# Changing a minibinder against an actinomycete transcriptional repressor

The target is a transcriptional repressor from Actinomycetes, or possibly one domain of it.

Target sequence: MDVETLLEQIRSRGGRVTPVTRLVIERALDNPEEHFRAVDLLQHVLDTEPTATESTVYRTLDRLVEHGVMERSQIGEGAPRFHVGHGPHEHLVCEECGGITDAPTNLLDGIAHHLHDSHGFVLRIGMSTLGGTCRDCRYADDPTGD

Starting minibinder: SLKIRTLRRLIDTLDYILERYGEDISRDIKLDLLHPVMYYMYKYFDDDDDSEDMKYARRRFREIRRRYLR

Predicted complex (target, then binder):
């Protein structure tokens, strides 16, 4: 996963890419295991982007979570943490066996774009659970395994 | 307004905590304490708010960071 791929995913989901967006993604990909706070980015952003403010950092992180590029987590009572998780996924839940499978990364991109354009609605990628019947359950009675 | 008064109180509280207890807490915990102020600025004020009250609040927040988080 590289910077330009993630930037294109943001655009495909109706999001805006700013210079701060790029800075944050670059930092996250340089240290993909790091769970960082907004404050960990603050001085670098303020030094690099003259029009940025403290609010710019949080707004950028919240938009990246909103578009599914980053995940937010809470550890105890401290500040929230953020990381790139190689893109969150919707979950496919088999209603027969309860099995859970990750959906393809770009499954909802077209739907998200349509909802934004037609209804002014911002779909949060990676937050959907889609129910159905998995392949194993659809073919459970096939003893040859075809 | 109520929002700017609340922001000022958050900044005052941060300043007080770091002055009174900063020698006794780690740098990592000090950084966590900045979150409520930053998030309140983001949540309740526009990014391009150029009011004198907001300019002053941002300046105070930066001065607190410089003083206690060197």
């Amino acid at each position: 996963m590289d910077v330009e791929t993630l930037l294109e995913q943001i655009r495909s989901r109706g999001g805006r890419v700013t210079p701060v967006t790029r800075l944050v993604i670059e930092r996250a990909l340089d240290n993909p295991e790091e769970h960082f706070r907004a404050v960990d980015l603050l001085q670098h952003v303020l030094d690099t982007e003259p029009t940025a403010t403290e609010s710019t950092v949080y707004r950028t992180l919240d938009r990246l979570v909103e578009h599914g590029v980053m995940e937010r987590s809470q550890i105890g009572e401290g500040a929230p943490r953020f990381h790139v998780g190689h893109g969150p996924h919707e979950h496919l839940v088999c209603e027969e066996c309860g099995g859970i499978t990750d959906a393809p990364t770009n499954l909802l991109d077209g739907i998200a774009h349509h909802l934004h354009d037609s209804h002014g609605f911002v779909l949060r990628i990676g937050m959907s659970t889609l129910g159905g019947t998995c392949r194993d359950c659809r073919y459970a009675d096939d003893p040859t395994g075809d | 307004s109520l929002k700017i008064r609340t922001l000022r109180r958050l900044i005052d509280t941060l300043d007080y905590i770091l002055e009174r207890y900063g020698e006794d807490i780690s740098r990592d915990i000090k950084l966590d304490l900045l979150h409520p102020v930053m998030y309140y600025m983001y949540k309740y004020f526009d990014d391009d708010d150029d009011s004198e009250d907001m300019k002053y609040a941002r300046r105070r927040f930066r001065e607190i960071r410089r003083r206690y988080l060197r």

All structures and binding effects described here are computed, and none has been measured.

## Arg65 to Phe

Changing Arg65 to Phe, in the binder's third helix, leaves predicted binding about the same. The arginine lies against the target's Leu42 and hydrogen bonds to its Gln43, while the phenylalanine only grazes Gln43. Elsewhere, the binder's Asp47 picks up a contact with the target's Ser55. The arginine's contacts seem dispensable, and the starting design remains the running best.

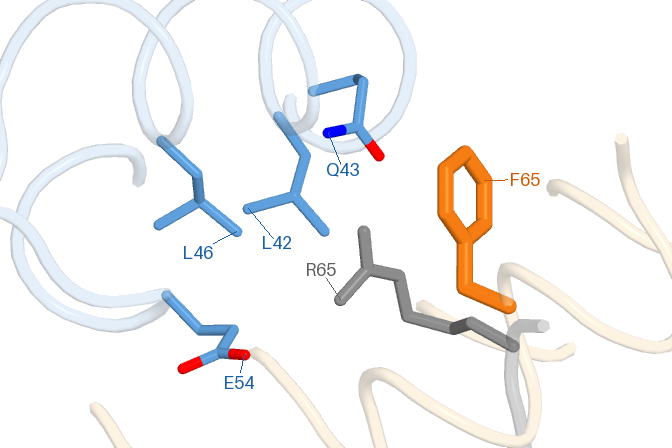
Arg65 to Phe near Leu42 and Gln43, with the old side chain in gray, the new one in orange and target residues in blue. Only one of the repeated predictions is pictured each time, with dashes for its possible hydrogen bonds; the discussion ignores those that don't recur across predictions.

## Asp47 to Asn

With Asp47 changed to Asn, the candidate ranks about level with the running best. This binder loop residue forms a salt bridge with the target's Arg59. Asparagine, similar in shape but uncharged, keeps the contact and gives up the bridge. That charge pair apparently contributes little, and the change is not kept.

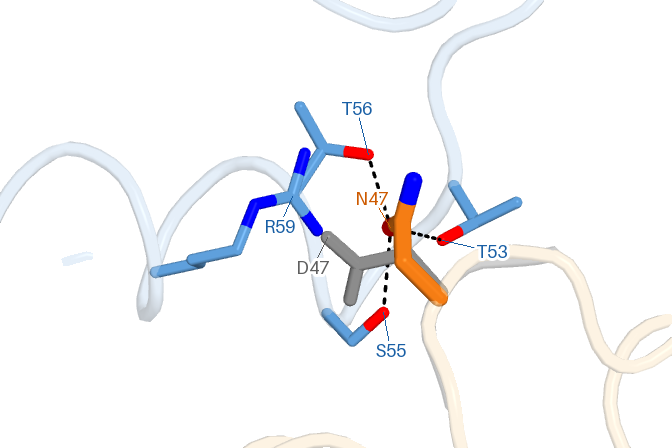
Asp47 to Asn near the target's Ser55 and Arg59, with the old binder laid onto the new pose.

## Arg65 to Tyr

Arg65 to Tyr is expected to enhance affinity. The tyrosine trades the arginine's contacts with the target's Leu42 and Gln43 for one with Val39, a nonpolar neighbor that suits a ring. The binder's Asp47 again reaches the target's Ser55, but it did so with Phe65 too, to no benefit. Since tyrosine differs from phenylalanine only by a hydroxyl, that group may influence where the ring settles. This candidate becomes the running best.

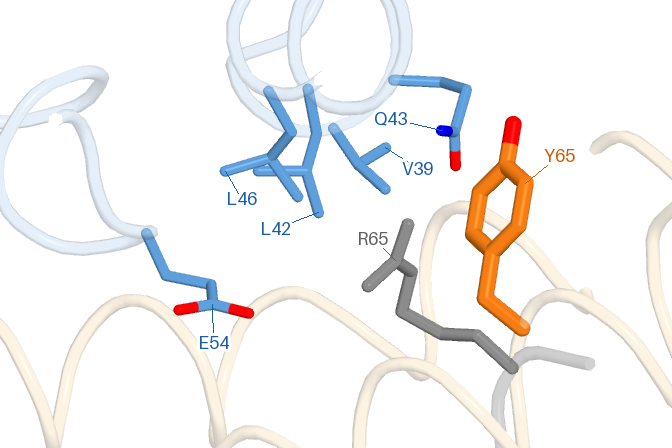
Arg65 to Tyr beside the target's Val39, Leu42 and Gln43.

## Tyr42 to Asp

Predicted binding is far weaker when the binder's Tyr42 becomes Asp. From the second helix, the tyrosine spreads across the target's Ser55, Tyr58, Arg59 and Asp62, with a hydrogen bond to Asp62 and another from its backbone to Ser55. The candidate cannot be placed reliably on the target, so its contacts are unknown. A short acid probably cannot cover the same surface, and it may also repel Asp62. Tyr42 stays.

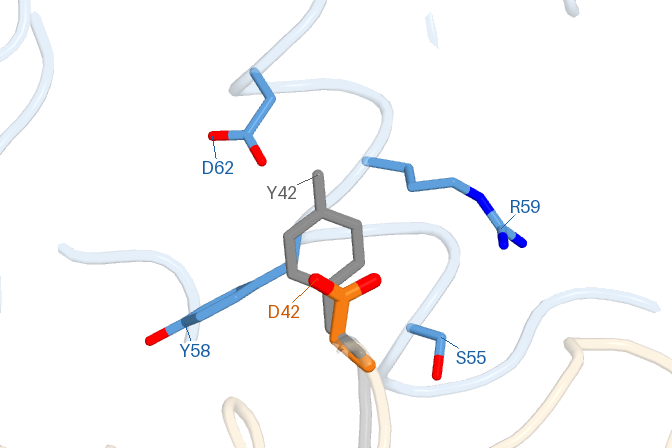
Tyr42 to Asp with the target's Ser55, Tyr58, Arg59 and Asp62.

## Arg70 to Gln

Arg70 to Gln is predicted to be harmless, though it brings no gain. This is the binder's last residue, and neither side chain makes lasting contact with the target. Removing a charge here seems to matter little, and the running best is unchanged.

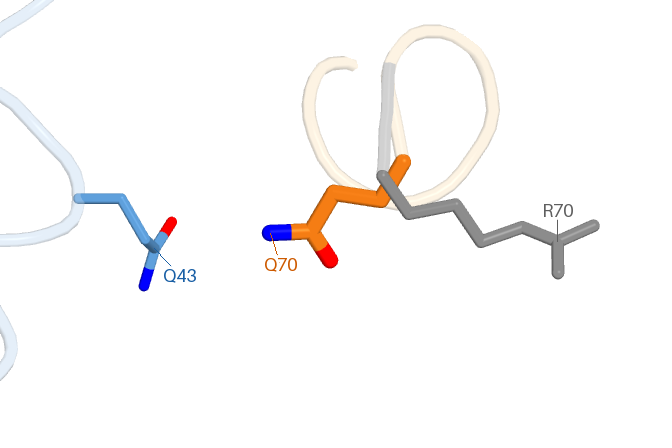
Arg70 to Gln, shown with the target's Gln43.

## Met38 to Leu

The candidate with Met38 changed to Leu scores below the running best. This second-helix methionine nestles among the target's Ala38, Val39, Leu42, Glu54 and Tyr58. Leucine keeps all of these except Ala38. Elsewhere, the binder's Arg62 shifts its packing from the target's Leu46 to Glu54, and the binder's Asp47 meets the target's Thr56. Both side chains are hydrophobic, so shape is the likely issue: a slender, flexible chain can reach where a branched one cannot. Met38 is retained.

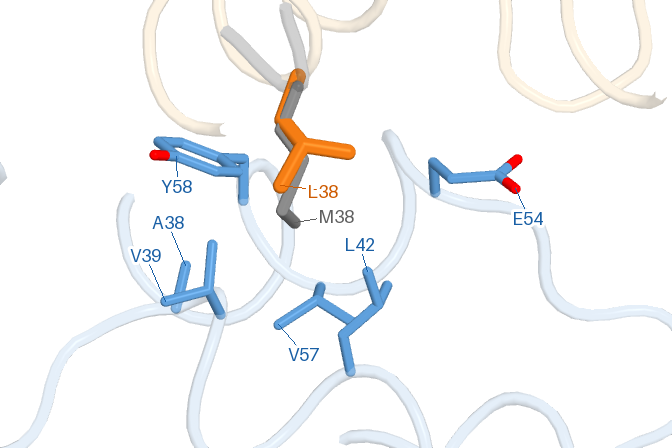
Met38 to Leu among the target's Ala38, Val39, Leu42, Glu54 and Tyr58.

## Arg58 to Tyr

Changing the binder's Arg58 to Tyr is expected to reduce affinity. The arginine, in the third helix, rests against the target's Thr53. Tyrosine keeps that contact, adds Glu54 and hydrogen bonds to Ser55. However, the binder's Met41 loses the target's Glu54, and its Asp47 loses the target's Ser55. The rigid ring may be making its new contacts at its neighbors' expense, and the change is dropped.

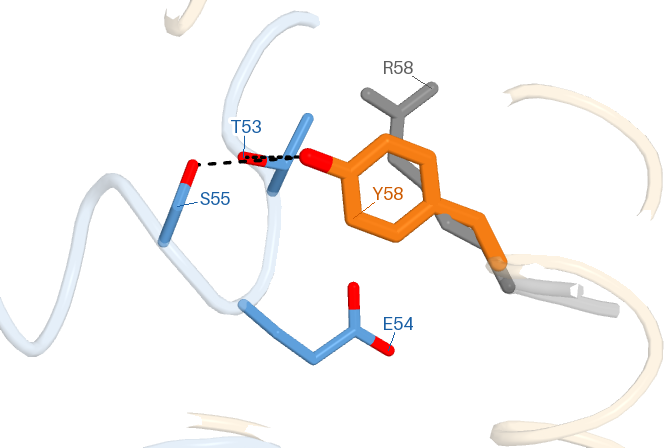
Arg58 to Tyr beside the target's Thr53, Glu54 and Ser55.

## Met38 to Tyr

Met38 to Tyr ranks far worse than the running best. The ring still touches the target's Ala38, Val39 and Tyr58, but loses Leu42 and Glu54. The binder's His35 also gives up its hydrogen bond to the target's Tyr58, although the binder's Tyr42 gains a backbone hydrogen bond to the target's Arg59. Together with the leucine result, this suggests a site that fits methionine closely and has trouble with a broad, stiff ring. Methionine stays.

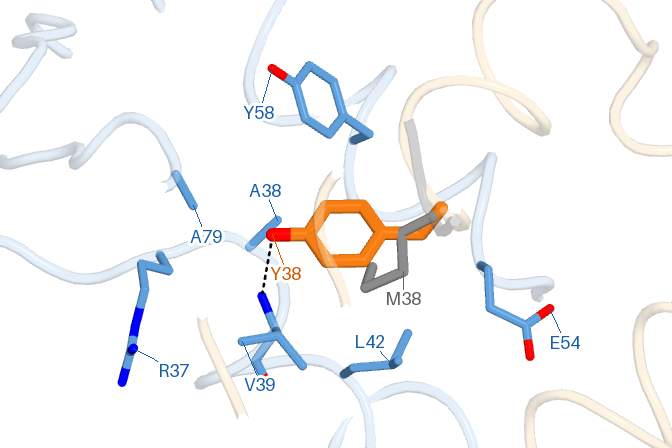
Met38 to Tyr with the target's Ala38, Val39, Leu42, Glu54 and Tyr58.

## Arg62 to Ile

Arg62 to Ile is predicted to be very harmful. This third-helix arginine touches the target's Leu46 and forms a salt bridge with its Glu54. Isoleucine keeps only Leu46, and the binder's Arg58 takes over the bridge. The binder's Tyr65 gains the target's Gln43, but Tyr42 and Asp47 lose packing against the target's Asp62 and Ser55, respectively. With Glu54 still paired, the contacts do not clearly explain so large a drop. Isoleucine branches close to the backbone, which may sit awkwardly in this helix. The change is discarded.

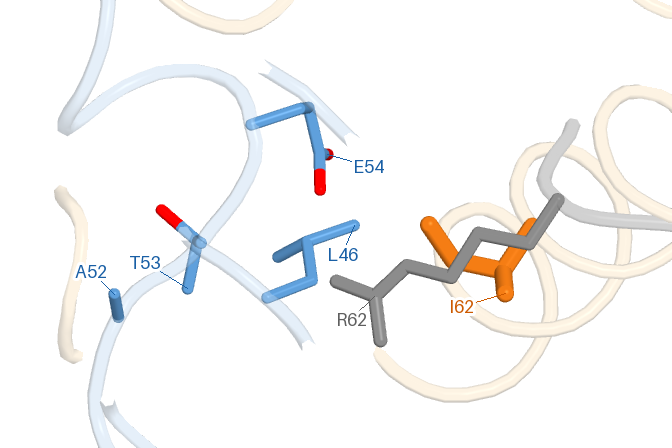
Arg62 to Ile near the target's Leu46 and Glu54.

## Asp47 to Lys

Reversing a charge with Asp47 to Lys makes little difference to predicted binding. In the running best, the aspartate touches the target's Ser55, hydrogen bonds to Thr56 and, through a backbone bond, to Thr53, and pairs with Arg59. Lysine keeps only a simple contact with Arg59. Elsewhere, the binder's Asp32 and Met38 gain the target's Gly78 and Val57, respectively. As with asparagine, the loop's polar contacts look expendable, perhaps because water can replace them. The running best keeps Asp47.

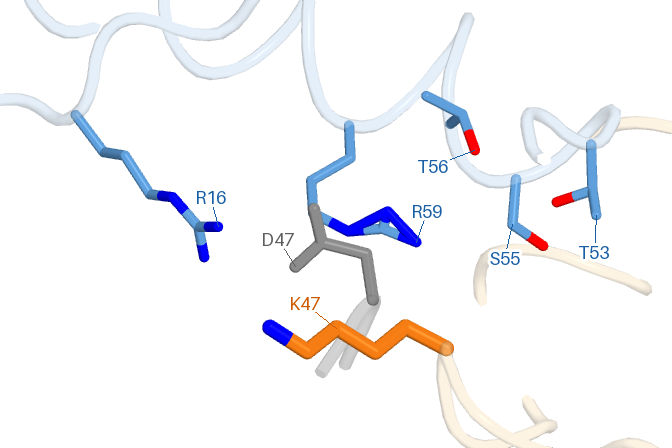
Asp47 to Lys with the target's Thr53, Ser55, Thr56 and Arg59.

## Tyr42 to Ile

When the binder's Tyr42 becomes Ile, the candidate scores far below the running best. As with aspartate, no dependable bound structure emerges. Isoleucine is uncharged and hydrophobic, so repulsion cannot account for both results. Both replacements lack the long, flat ring that spans the target's Ser55, Tyr58 and Arg59, and the hydroxyl that can reach its Asp62. That shared loss is the likelier cause, and the tyrosine is kept.

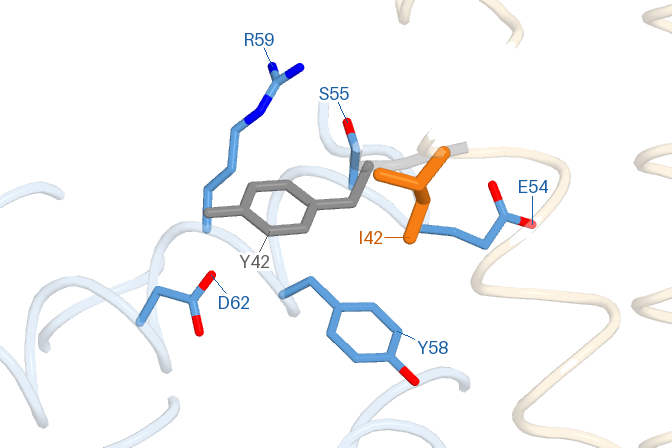
Tyr42 to Ile with the target's Ser55, Tyr58, Arg59 and Asp62.

## His35 to Asn

Predicted binding is stronger with His35 changed to Asn. The histidine, in the binder's second helix, leans on the target's Tyr58, Ala79 and Pro80 and hydrogen bonds to Tyr58. Asparagine keeps that bond but lies against Arg37 and Val39, adding a hydrogen bond to the Val39 backbone.

Its neighbors adjust as well. The binder's Tyr39 gains a hydrogen bond to the target's Gln74 and a contact with Gly78, and Met38 reaches the target's Val57. The binder's Leu34 and Tyr42 lose packing against the target's Val39 and Asp62, respectively. A compact amide is well suited to bonding with backbone, and it may also leave more room for the binder's Tyr39. This candidate is the new running best.

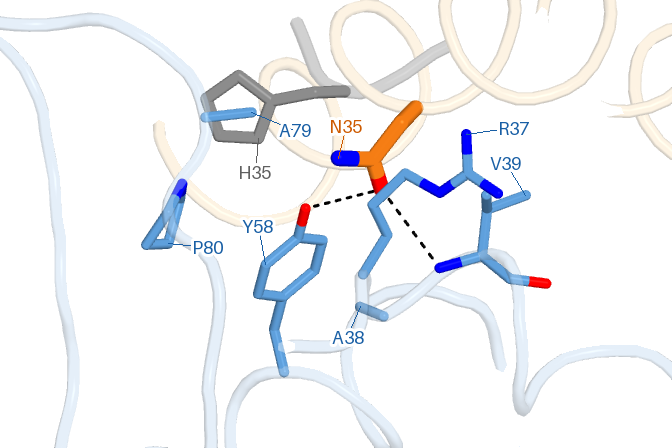
His35 to Asn among the target's Arg37, Val39, Tyr58, Ala79 and Pro80.

## Arg62 to Leu

Arg62 to Leu is predicted to be helpful. At this stage the arginine touches the target's Leu46, bonds to its Ala52 backbone and pairs with Glu54. Leucine merely brushes the target's Leu42 and Leu46. The binder's Arg58 takes over the Glu54 salt bridge, and Tyr65 settles against the target's Leu42 as the binder's Phe61 leaves it. The binder's Asn35 loses its bond to the target's Tyr58, and its Tyr42 loses the target's Arg59.

Isoleucine prompted the same salt bridge handover, so that alone cannot explain the gain. Leucine's greater ease in a helix may matter, but the isoleucine was tried before Asn35 arrived, so the comparison is imperfect. Leu62 joins the running best.

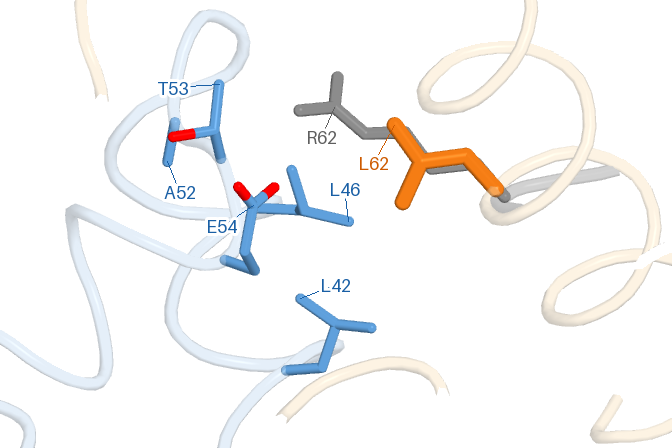
Arg62 to Leu near the target's Leu42, Leu46, Ala52 and Glu54.

## Glu19 to Ser

Glu19 to Ser ranks about the same as the running best. The position is in the binder's first helix, and neither residue engages the target consistently. That probably explains why losing the charge is tolerated. The change is not carried forward.

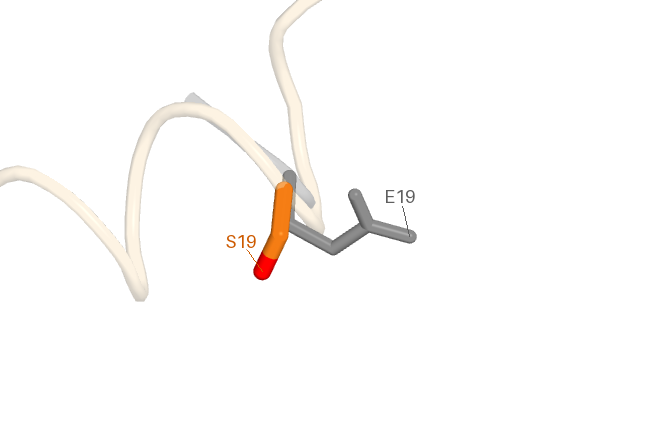
Glu19 to Ser, with no target residue close enough to draw.

## Ile29 to Glu

No real shift in affinity is expected from Ile29 to Glu. Although it belongs to the binder's second helix, which supplies much of the interface, this position stays clear of the target with either side chain. Swapping a hydrophobic group for an acid offers no apparent advantage, so Ile29 remains.

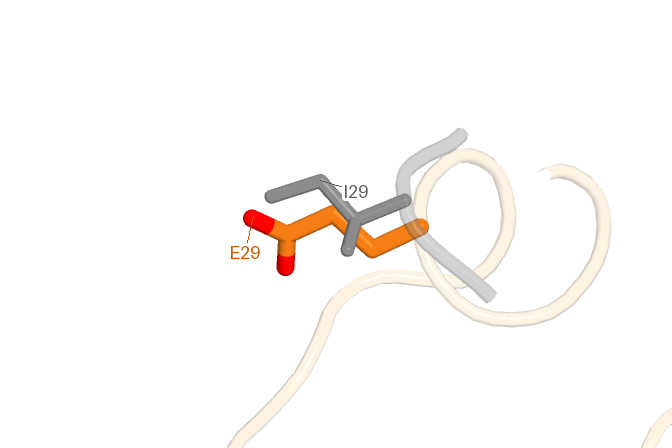
Ile29 to Glu, with no target residue near enough to appear.

## Arg58 to Trp

The binder's Arg58 to Trp is expected to reduce affinity sharply. The arginine now both touches the target's Thr53 and supplies the salt bridge to its Glu54. With tryptophan, the binder's placement becomes uncertain. Tyrosine was already unfavorable here before that bridge formed, so ring bulk is a plausible problem for both, with the lost charge pair perhaps adding to the cost. The arginine stays.

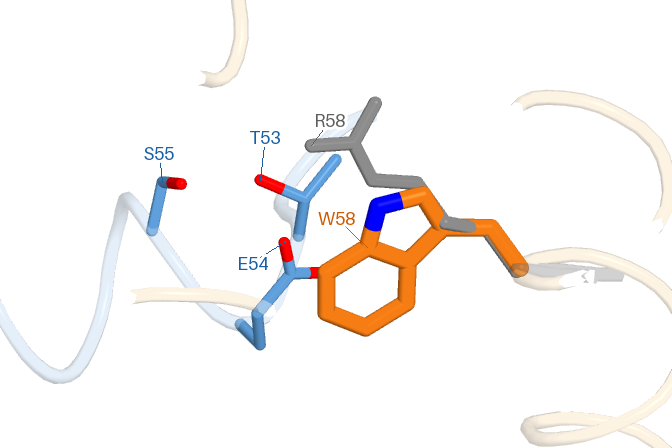
Arg58 to Trp near the target's Thr53, Glu54 and Ser55, with the variant laid onto the earlier design's pose.

## Asn35 to Tyr

With Asn35 changed to Tyr, predicted binding is much weaker. The ring abandons the target's Arg37 and Val39, including the backbone hydrogen bond, and lies against Tyr58, Ala79 and Pro80, much as histidine did. The binder's Tyr39 loses the target's Tyr58 and Gln74, and Met38 loses the target's Val57. Restored contacts from the binder's Leu34 and Tyr42 evidently do not compensate. Rings here seem to compete for space with the binder's Tyr39, and Asn35 is retained.

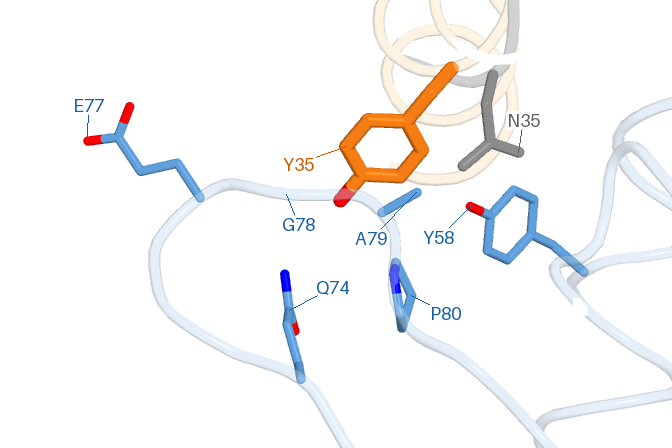
Asn35 to Tyr near the target's Tyr58, Gln74, Ala79 and Pro80, with the old binder laid onto the new pose.

## Pro36 to Ala

Pro36 to Ala scores about level with the running best. The proline, in the binder's second helix, skims the target's Ala79, while alanine makes no persistent contact. Alanine usually suits a helix better than proline, but no benefit shows here, and the change is left out.

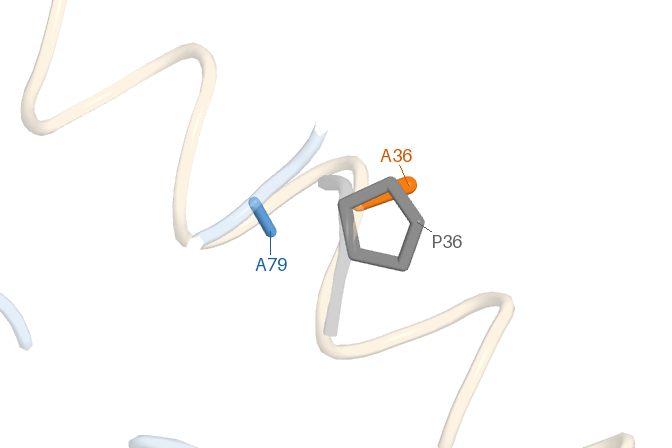
Pro36 to Ala beside the target's Ala79.

## The final design

The best design overall carries Arg65 to Tyr, His35 to Asn and Arg62 to Leu. It ranks far better than the start, and its interface is predicted with confidence.

Final sequence: SLKIRTLRRLIDTLDYILERYGEDISRDIKLDLLNPVMYYMYKYFDDDDDSEDMKYARRRFLEIYRRYLR

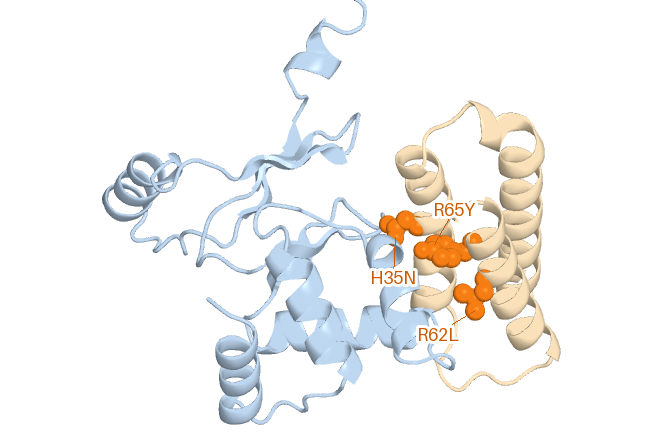
The final complex, with the target in pale blue, the binder in pale orange and side chains that differ from the start as orange spheres.

## What this target wants from a binder

The predictions favor an interface centered on the binder's second helix. Position 35 does best with a small amide that bonds to the target's Val39 backbone. Position 38 favors a flexible methionine reaching among the target's Ala38, Val39, Leu42, Glu54, Val57 and Tyr58. Position 42 favors tyrosine, lying over the target's Ser55 and Tyr58 and bonding to its Asp62.

In the third helix, the favored set is arginine at 58 to pair with the target's Glu54, leucine at 62, and tyrosine at 65. In the final model, that tyrosine touches the target's Leu42 and hydrogen bonds to its Gln43 backbone.

The binder's Asp28 and Asp32 form salt bridges with the target's Arg37, and Asp32 also pairs with Arg81. The binder's Tyr39 bonds to the target's Gln74, and its Lys43 pairs with the target's Glu77. None of these positions was varied, so their importance is untested.

The predictions argue against aromatic rings at binder positions 35, 38 and 58, leucine at 38, shorter side chains in place of Tyr42, and isoleucine at 62. The changes tried at 19, 29, 36, 47 and 70 make little predicted difference.